# A minibinder for a DUF1499 protein from Tautonia

The surface that the binder covers on this DUF1499 domain-containing protein from Tautonia consists largely of loops. One stretch presents leucine, tryptophan and phenylalanine among arginines. Another, containing valine, lysine and glycines, leads into a helix.

Target sequence: MSWFDGLRRNRAELRVDATDPDLRPFAVSLAPIHAVTWARGVIAGWPRWTVVAAYEDRGMIHATHTTRLWRFTDDVHLAFEPDSRGSLVSARSQSRVGKGDLGQNARNLKELSRRLHRADSDRQARMASGAAARG

Starting binder, 92 residues: STEYILTIIETVSDNETIFEDENGNKYRLIVDGDRRTIYDESGNVAFGFTFSQVSFDGFDVVVDMDDGSIVTFIYDEDIETVTVRVEPDPNQ

Structure prediction before any mutation:
């Protein structure tokens, strides 16, 4: 059975053409190798998220999200590609069990997008404050 | 079809949750590997399923029961309730 067999798969992806802006690839302000190192630490601190593996040289992270109550696990794969703003982040979320479910996987990707954006903004603000204090 | 409303009254651990129904009866959800089992107050299985029985409809968990019935679990985390919809096998 291929990874993309029919209507029985449960997955979502960040897409350039997504109607919801939170479901589009997004930029973070670190080059890929540094973005992976930073993001793995950020994700590891989120409740119900776990970093399974991080590949700094390849710009990739494999994480999981576990749902409340029923404790179902989804695999979340991030890719960090060079971009003039730092890195362009793409991601996909895939349920390990069950059939048909774009709702939870899309929710995982929205959470990922919002929280990494916030963490990147907070990191930039801290660096700006530190530079001002030294100058 | 028949619907029951369960209120989450205690999260004992990641693998154990206590519910109360509309009549005050308590139930216990146990998470164990690929199995999810809800026990009544007497320790009898009220519901049980494995991952092979599960489909998702958005955020809802849809379970194909061994007797042909369909059970849908609708979790509302904002108000800590689970609606259990039971649809008997139309061919019985």
């Amino acid at each position: 059975m291929s990874w993309f067999d029919g209507l029985r798969r449960n997955r979502a992806e960040l897409r350039v053409d997504a109607t919801d802006p939170d479901l589009r690839p997004f930029a973070v302000s670190l080059a890929p190798i540094h973005a992976v190192t930073w993001a793995r630490g950020v994700i590891a601190g989120w409740p119900r998220w776990t970093v399974v593996a991080a590949y700094e040289d390849r710009g990739m992270i494999h994480a999981t999200h576990t749902t409340r109550l029923w404790r179902f696990t989804d695999d979340v794969h991030l890719a960090f590609e060079p971009d003039s703003r730092g890195s362009l982040v793409s991601a996909r979320s895939q349920s390990r069990v069950g059939k048909g479910d774009l709702g939870q996987n899309a929710r995982n990707l929205k959470e990922l997008s919002r929280r990494l954006h916030r963490a990147d903004s907070d990191r930039q603000a801290r660096m700006a404050s530190g530079a001002a204090a030294r100058g | 079809s028949t619907e029951y409303i369960l209120t989450i009254i205690e999260t004992v651990s990641d693998n154990e949750t206590i519910f109360e129904d509309e009549n005050g009866n308590k139930y216990r959800l146990i998470v164990d590997g690929d199995r999810r089992t809800i026990y009544d107050e007497s320790g009898n299985v009220a519901f049980g399923f494995t991952f092979s029985q599960v489909s998702f409809d958005g955020f809802d968990v849809v379970v194909d029961m061994d007797d042909g019935s369909i059970v849908t679990f609708i979790y509302d985390e904002d108000i800590e309730t689970v609606t259990v919809r039971v649809e008997p096998d139309p061919n019985q």

All structures and binding outcomes described here are computed, and none has been measured. Each trial is compared with the reference, the best design so far, which at first is the starting binder. Changes are always in the binder, and because they come in groups, explanations for any one of them are inferences.

## Trial 1: D14L/F56L/F59M

Binder Asp14, which forms a salt bridge with target Arg71, becomes leucine. So does Phe56, which lies against target Phe72, Val97 and Gly98 and makes a backbone hydrogen bond with Lys99. Phe59, a loop residue resting on target Gly103, Gln104 and Arg107, becomes methionine.

Following these changes, the binder is predicted to bind more weakly. No reliable pose emerges, but leucine cannot keep the salt bridge, and the loss of flat aromatic surfaces may add to the cost.

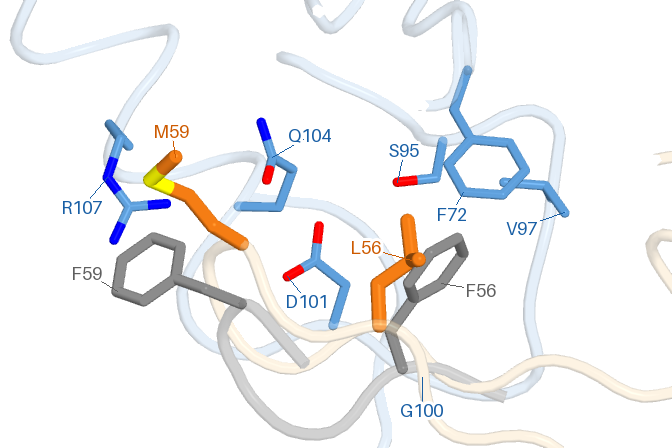
F56L and F59M near target Phe72, Val97, Gln104 and Arg107, with old side chains gray, new ones orange and target residues blue. These views use one predicted model apiece and draw its polar contacts as dashes; a bond that most other predictions lack is treated as absent in the text.

## Trial 2: S55Y/F59E/P90S

Tyrosine replaces binder Ser55, which grazes target Lys99, and glutamate replaces Phe59 beside target Gln104 and Arg107. Pro90, with no lasting target contact, becomes serine.

Should the binder carry these changes, its affinity is expected to fall. Its placement is uncertain. Glutamate could in principle pair with target Arg107, but a charge may be a poor substitute for the ring's packing.

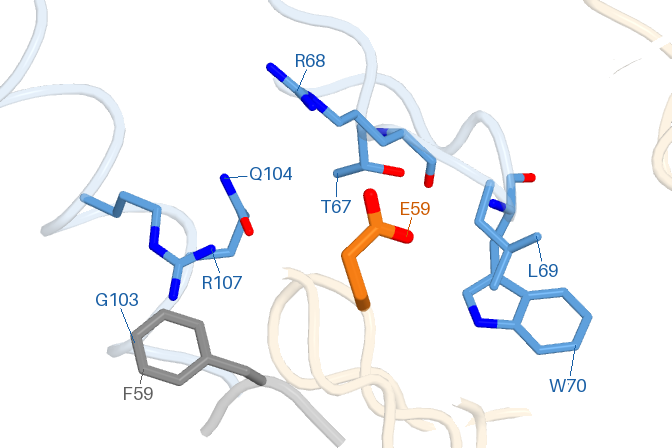
F59E overlaid on the reference pose, near target Gly103, Gln104 and Arg107.

## Trial 3: F19L/V31A/E77S

Three binder side chains shrink. Phe19 touches target Leu69, Val31 touches target Arg71, and Glu77 forms salt bridges with target Arg68 and Arg107.

If these changes are introduced, the computed verdict is impaired binding. None of the new residues keeps a steady hold on the target. Binder Ile8 gains contact with target Leu69 as Thr17 loses it, and although binder Ser13 and Asp14 gain backbone hydrogen bonds to Arg71, the Asp14 salt bridge disappears. The shorter side chains probably fail to reach their partners.

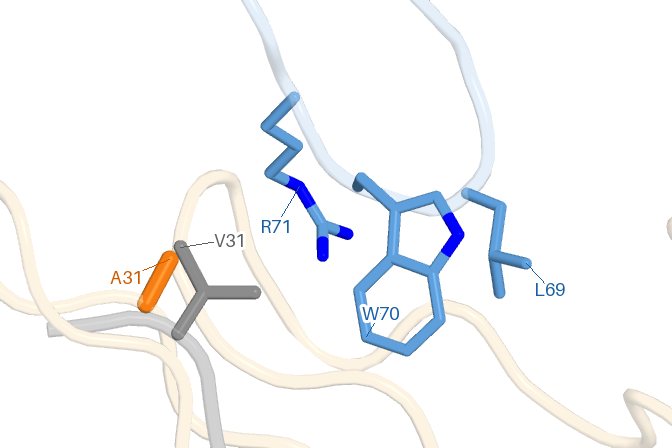
V31A beside target Leu69, Trp70 and Arg71.

## Trial 4: D14N/R36Y/S55K

Binder Arg36, on the fourth strand, donates hydrogen bonds to the backbone of target Trp70 and Arg71; it becomes tyrosine. Asp14, the partner of Arg71, becomes asparagine, and Ser55, near target Lys99, becomes lysine.

With these changes, predicted binding is much weaker, and the complex cannot be modelled with confidence. Tyrosine is unlikely to reproduce arginine's hydrogen bonds, asparagine lacks the charge for a salt bridge, and the new lysine may be repelled by Lys99.

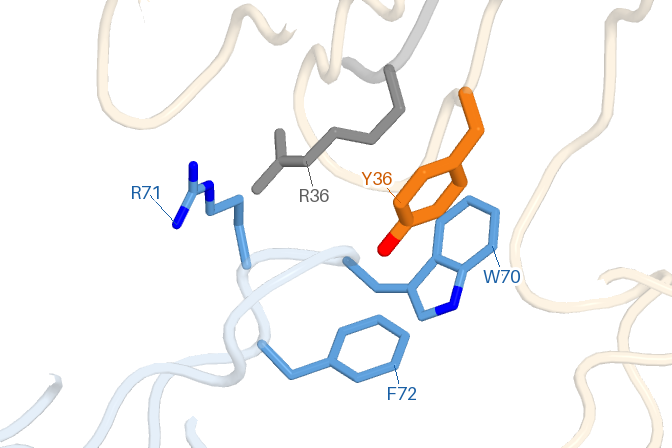
R36Y with target Trp70, Arg71 and Phe72.

## Trial 5: V31Y/F51K/S55Y

Tyrosines replace binder Val31, against target Arg71, and Ser55, near target Lys99. Lysine replaces Phe51, a loop residue covering target Phe72 and Val97.

Should the binder take on this set, its modelled affinity will drop. No dependable structure shows why. Tyrosine may be too bulky at position 31, and lysine brings positive charge toward an already basic surface.

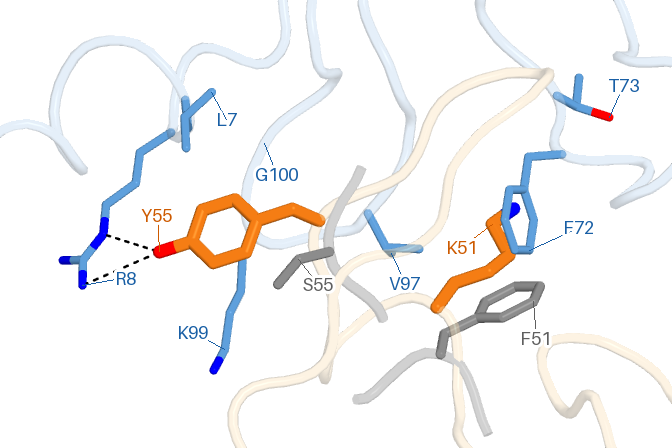
F51K and S55Y near target Phe72, Val97 and Lys99.

## Trial 6: R36M/F49Y/F56Y

Binder Arg36, bonded to the target backbone, becomes methionine. Phe49, on target Trp70, and Phe56, on target Phe72, Val97 and Gly98, each gain a hydroxyl group.

If these changes are made, the prediction is severe impairment, with no trustworthy pose. Methionine's side chain cannot donate hydrogen bonds, and the hydroxyls may be buried without partners.

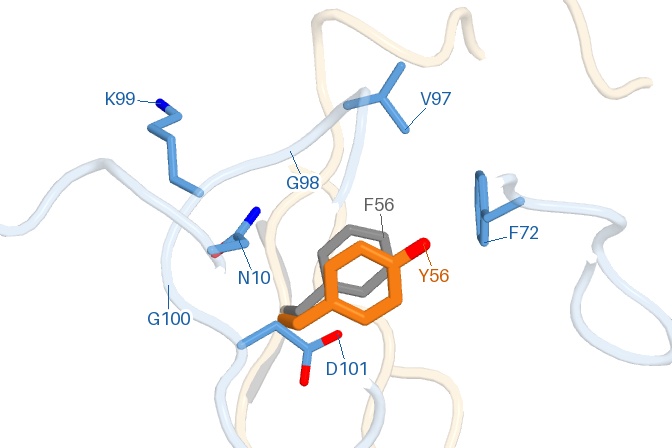
F56Y overlaid on the reference pose, among target Phe72, Val97, Gly98 and Lys99.

## Trial 7: F49W/F51D/D57T

Binder Phe49, on the fifth strand against target Trp70, grows to tryptophan. Phe51, over target Phe72 and Val97, becomes aspartate, and Asp57, with no regular contact, becomes threonine.

Following these changes, the binder is predicted to bind more strongly, and it becomes the reference. Trp49 stays on target Trp70, Asp51 touches only Val97, and Thr57 makes no steady contact. Binder Arg36 and Val54 now meet target Phe72, and Ile8 meets target Leu69. The larger ring may cover Trp70 better, while aspartate may suit the basic surroundings better than lysine does at position 51.

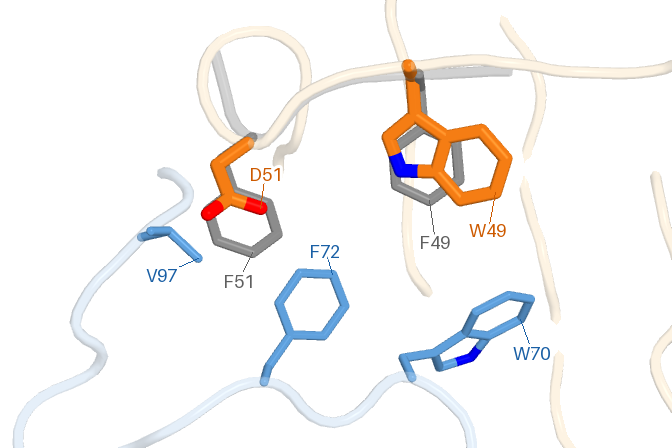
F51D and F49W with target Trp70, Phe72 and Val97.

## Trial 8: L29Y/G58W/Y75V

Binder Leu29, against target Leu69 and Trp70, becomes tyrosine, and Tyr75, also on Leu69, becomes valine. Tryptophan replaces Gly58, a loop residue whose backbone bonds to that of target Gly103.

Should the binder carry these changes, its predicted affinity will fall steeply. The pose is unresolved. A large ring may obstruct the close approach of the backbones, and the other changes probably disturb the fit around Leu69.

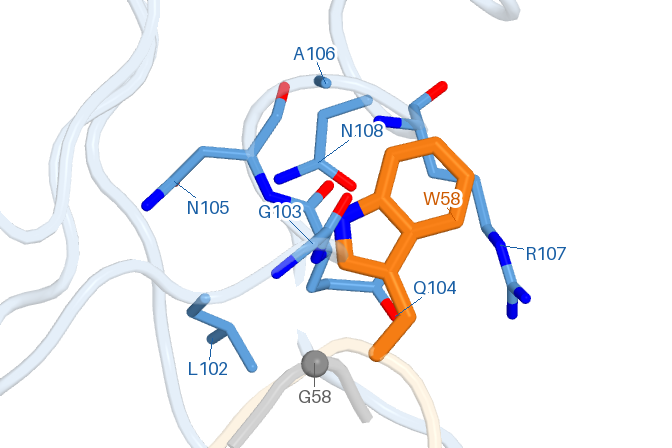
G58W overlaid on the reference pose, near target Leu102, Gly103 and Gln104.

## Trial 9: I8V/D32T/F59G

Binder Ile8, touching target Leu69, shortens to valine, and Asp32, without a steady partner, becomes threonine. Phe59 gives up the side chain that rests on target Gly103, Gln104 and Arg107.

If this set is introduced, binding is computed to suffer. Val8 loses Leu69, Thr32 remains unengaged, and Gly59 makes only a backbone hydrogen bond to target Trp70. The sixth strand also rearranges: Ser55 takes over the bond to target Lys99, Phe56 leaves target Phe72 and Gly98 for Gly100, and Thr57 reaches Phe72. Lost packing at positions 8 and 59 is a plausible cause.

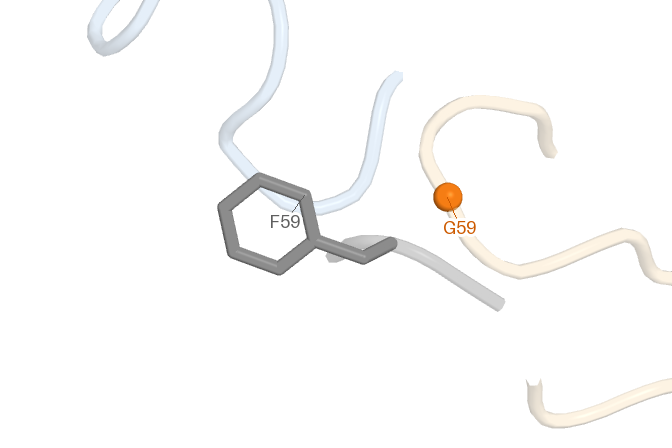
F59G, with the reference binder overlaid on the new pose.

## Trial 10: D14N/R36K/V54R

Binder Asp14, paired with target Arg71, becomes asparagine. Arg36, which bonds to the backbone of target Trp70 and Arg71 and touches Phe72, becomes lysine. Binder Val54, also on Phe72, becomes arginine.

After these changes, the binder is expected to bind far more weakly, and no pose is convincing. Lysine keeps arginine's charge but lacks its planar array of donors. Removing an acid and adding a base probably also works against this positively charged site.

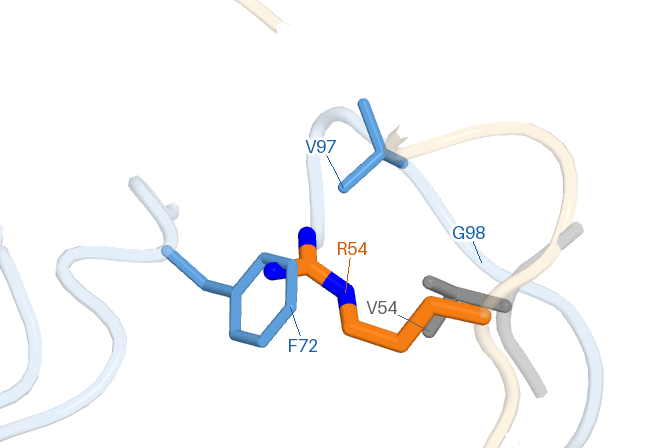
V54R overlaid on the reference pose, beside target Phe72, Val97 and Gly98.

## Trial 11: F19Y/D51P/E77D

Binder Phe19, on target Leu69, becomes tyrosine, and Asp51, on target Val97, becomes proline. Glu77, bridging target Arg68 and Arg107, shortens to aspartate.

Should the binder adopt these changes, its computed affinity will decline sharply. The new contacts cannot be assigned. Proline may distort its loop, and aspartate may be too short to reach the arginines.

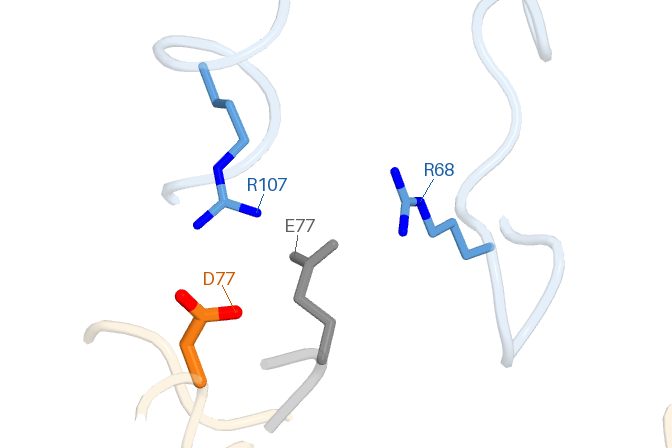
E77D overlaid on the reference pose, with target Arg68 and Arg107.

## Trial 12: V54L/F59Y/F73V

Binder Val54, against target Phe72, becomes leucine, and Phe59, beside target Gln104 and Arg107, becomes tyrosine. Phe73, which meets target Trp70 from the eighth strand, becomes valine.

If these changes are made, the modelled verdict is a large loss of binding. The geometry is uncertain, but valine could leave a cavity beside Trp70 while the enlarged residues crowd their neighbours.

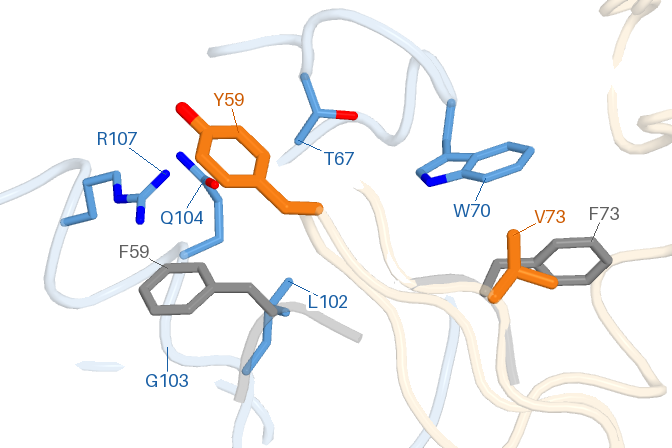
F59Y and F73V overlaid on the reference pose, near target Trp70, Gln104 and Arg107.

## Trial 13: N25K/V31I/F56A

Binder Asn25, with no lasting contact, becomes lysine, and Val31, on target Arg71, becomes isoleucine. Alanine replaces Phe56, which in this reference touches target Phe72, Gly98 and Leu102 and bonds to the Lys99 backbone.

Following these changes, predicted binding is stronger, and this design becomes the reference. Ile31 reaches target Trp70 as well as Arg71, Ala56 sits against target Gly100 and Leu102, and Lys25 stays unengaged. Binder Ser55 pairs its backbone with target Lys99 and Gly100, and Thr57 replaces Val54 on target Phe72. Binder Phe19 loses target Leu69, and Arg36 its bond to Arg71.

A small side chain may let the sixth strand settle against the target loop. A similar shift accompanies the predicted loss in trial 9, however, so isoleucine's added packing may matter too.

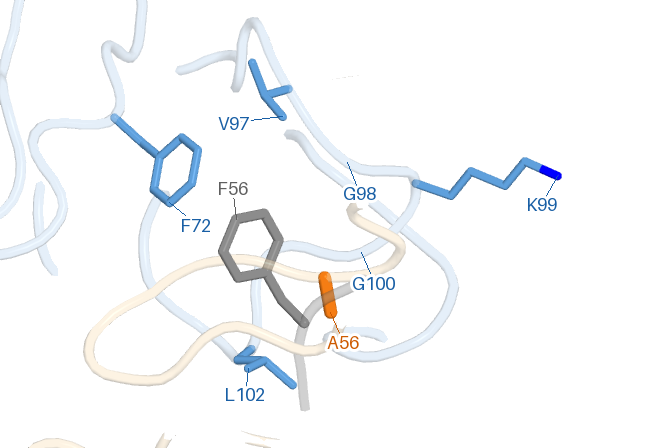
F56A with target Phe72, Lys99, Gly100 and Leu102.

## Trial 14: L29P/A56S/Y75W

Proline replaces binder Leu29, on the third strand against target Trp70. Ala56, on target Gly100 and Leu102, becomes serine, and Tyr75, on target Leu69, becomes tryptophan.

Should the binder carry these changes, its affinity is predicted to fall greatly. No clear pose is found. Proline lacks the amide hydrogen used in strand pairing and may damage the sheet, which would mask the effects of the other changes.

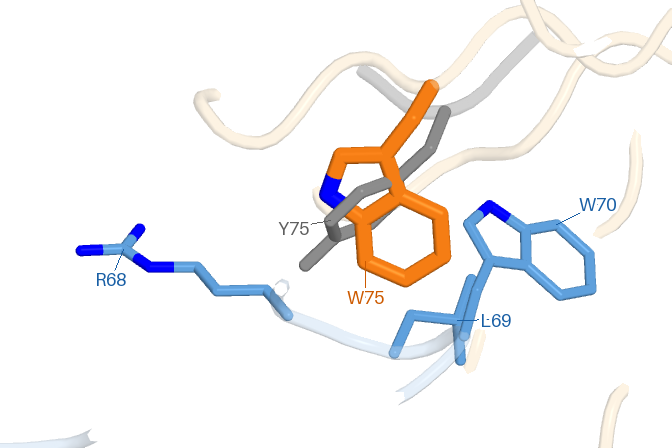
Y75W overlaid on the reference pose, beside target Arg68, Leu69 and Trp70.

## Trial 15: T17M/V54L/A56N

Binder Thr17, touching target Leu69, becomes methionine. Val54, now on target Val97, becomes leucine, and Ala56, against target Gly100 and Leu102, becomes asparagine.

If these changes are introduced, the expected result is heavily impaired binding, without a reliable pose. All three side chains grow, so crowding is possible, and asparagine places a polar group beside nonpolar Leu102.

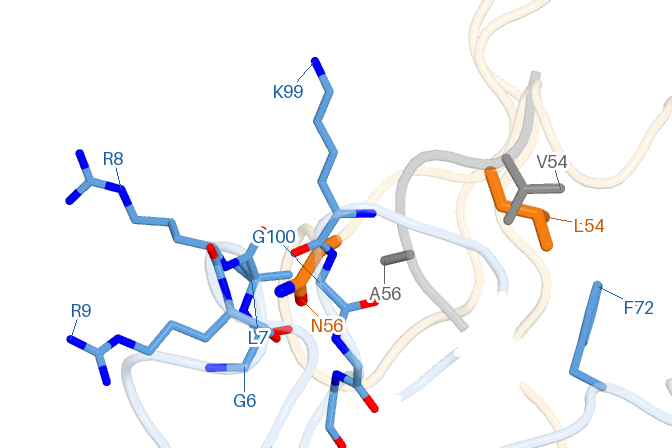
A56N and V54L overlaid on the reference pose, near target Phe72, Gly100 and Leu102.

## Trial 16: E16D/F47Y/D64T

Binder Glu16 becomes aspartate, Phe47 tyrosine and Asp64 threonine. All lie on strands, and none touches the target consistently.

Following these changes, the binder is computed to bind more strongly, and all three are kept. The new residues make no steady contact either, although binder Arg36 regains its bond to the target Arg71 backbone and Asp60 meets target Leu102. The effect may be indirect; the contacts do not explain how it arises.

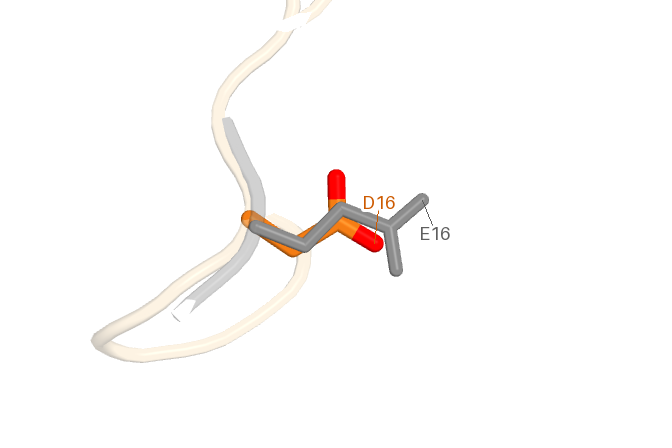
Close-up of E16D on the binder.

## The resulting design

The best design is that of trial 16, which carries E16D/N25K/V31I/F47Y/F49W/F51D/F56A/D57T/D64T. It is predicted to bind far better than the starting binder, through a confidently modelled interface.

Final sequence: STEYILTIIETVSDNDTIFEDENGKKYRLIIDGDRRTIYDESGNVAYGWTDSQVSATGFDVVVTMDDGSIVTFIYDEDIETVTVRVEPDPNQ

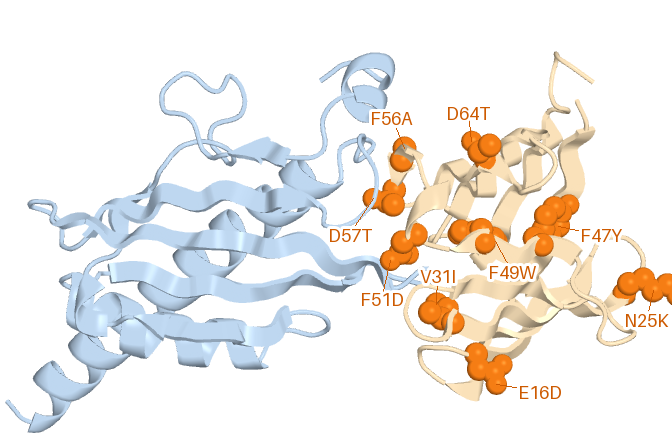
The whole final complex, with the target pale blue, the binder pale orange and side chains that differ from the start as orange spheres.

## What this target wants from a binder

The predictions favor a largely nonpolar cradle for target Leu69 and Trp70. Binder Leu29, Ile31, Trp49, Val61, Phe73 and Val82 surround the tryptophan, while Thr17, Leu29 and Tyr75 cover the leucine. Around it they favor polar groups of suitable reach: Asp14 for target Arg71, Glu77 for target Arg68, and Arg36 for the backbone of Trp70 and Arg71. Every variant lacking Arg36 is predicted to bind much more weakly.

Along the target loop from Val97 to Leu102, the favored design pairs backbone with backbone through Ser55 and Thr57, with a small Ala56 between them. Binder Asp51 and Val54 rest on target Val97, while Arg36, Thr57 and Val61 share target Phe72. Phenylalanine remains the preferred residue at binder position 59, against target Arg107.

The predictions argue against removing or shortening the salt-bridging acids, adding positive charge at binder positions 51, 54 or 55, placing bulk at 58, and putting proline at 29 or 51. Each of these lessons rests on changes made in groups, so none is established for a single residue alone.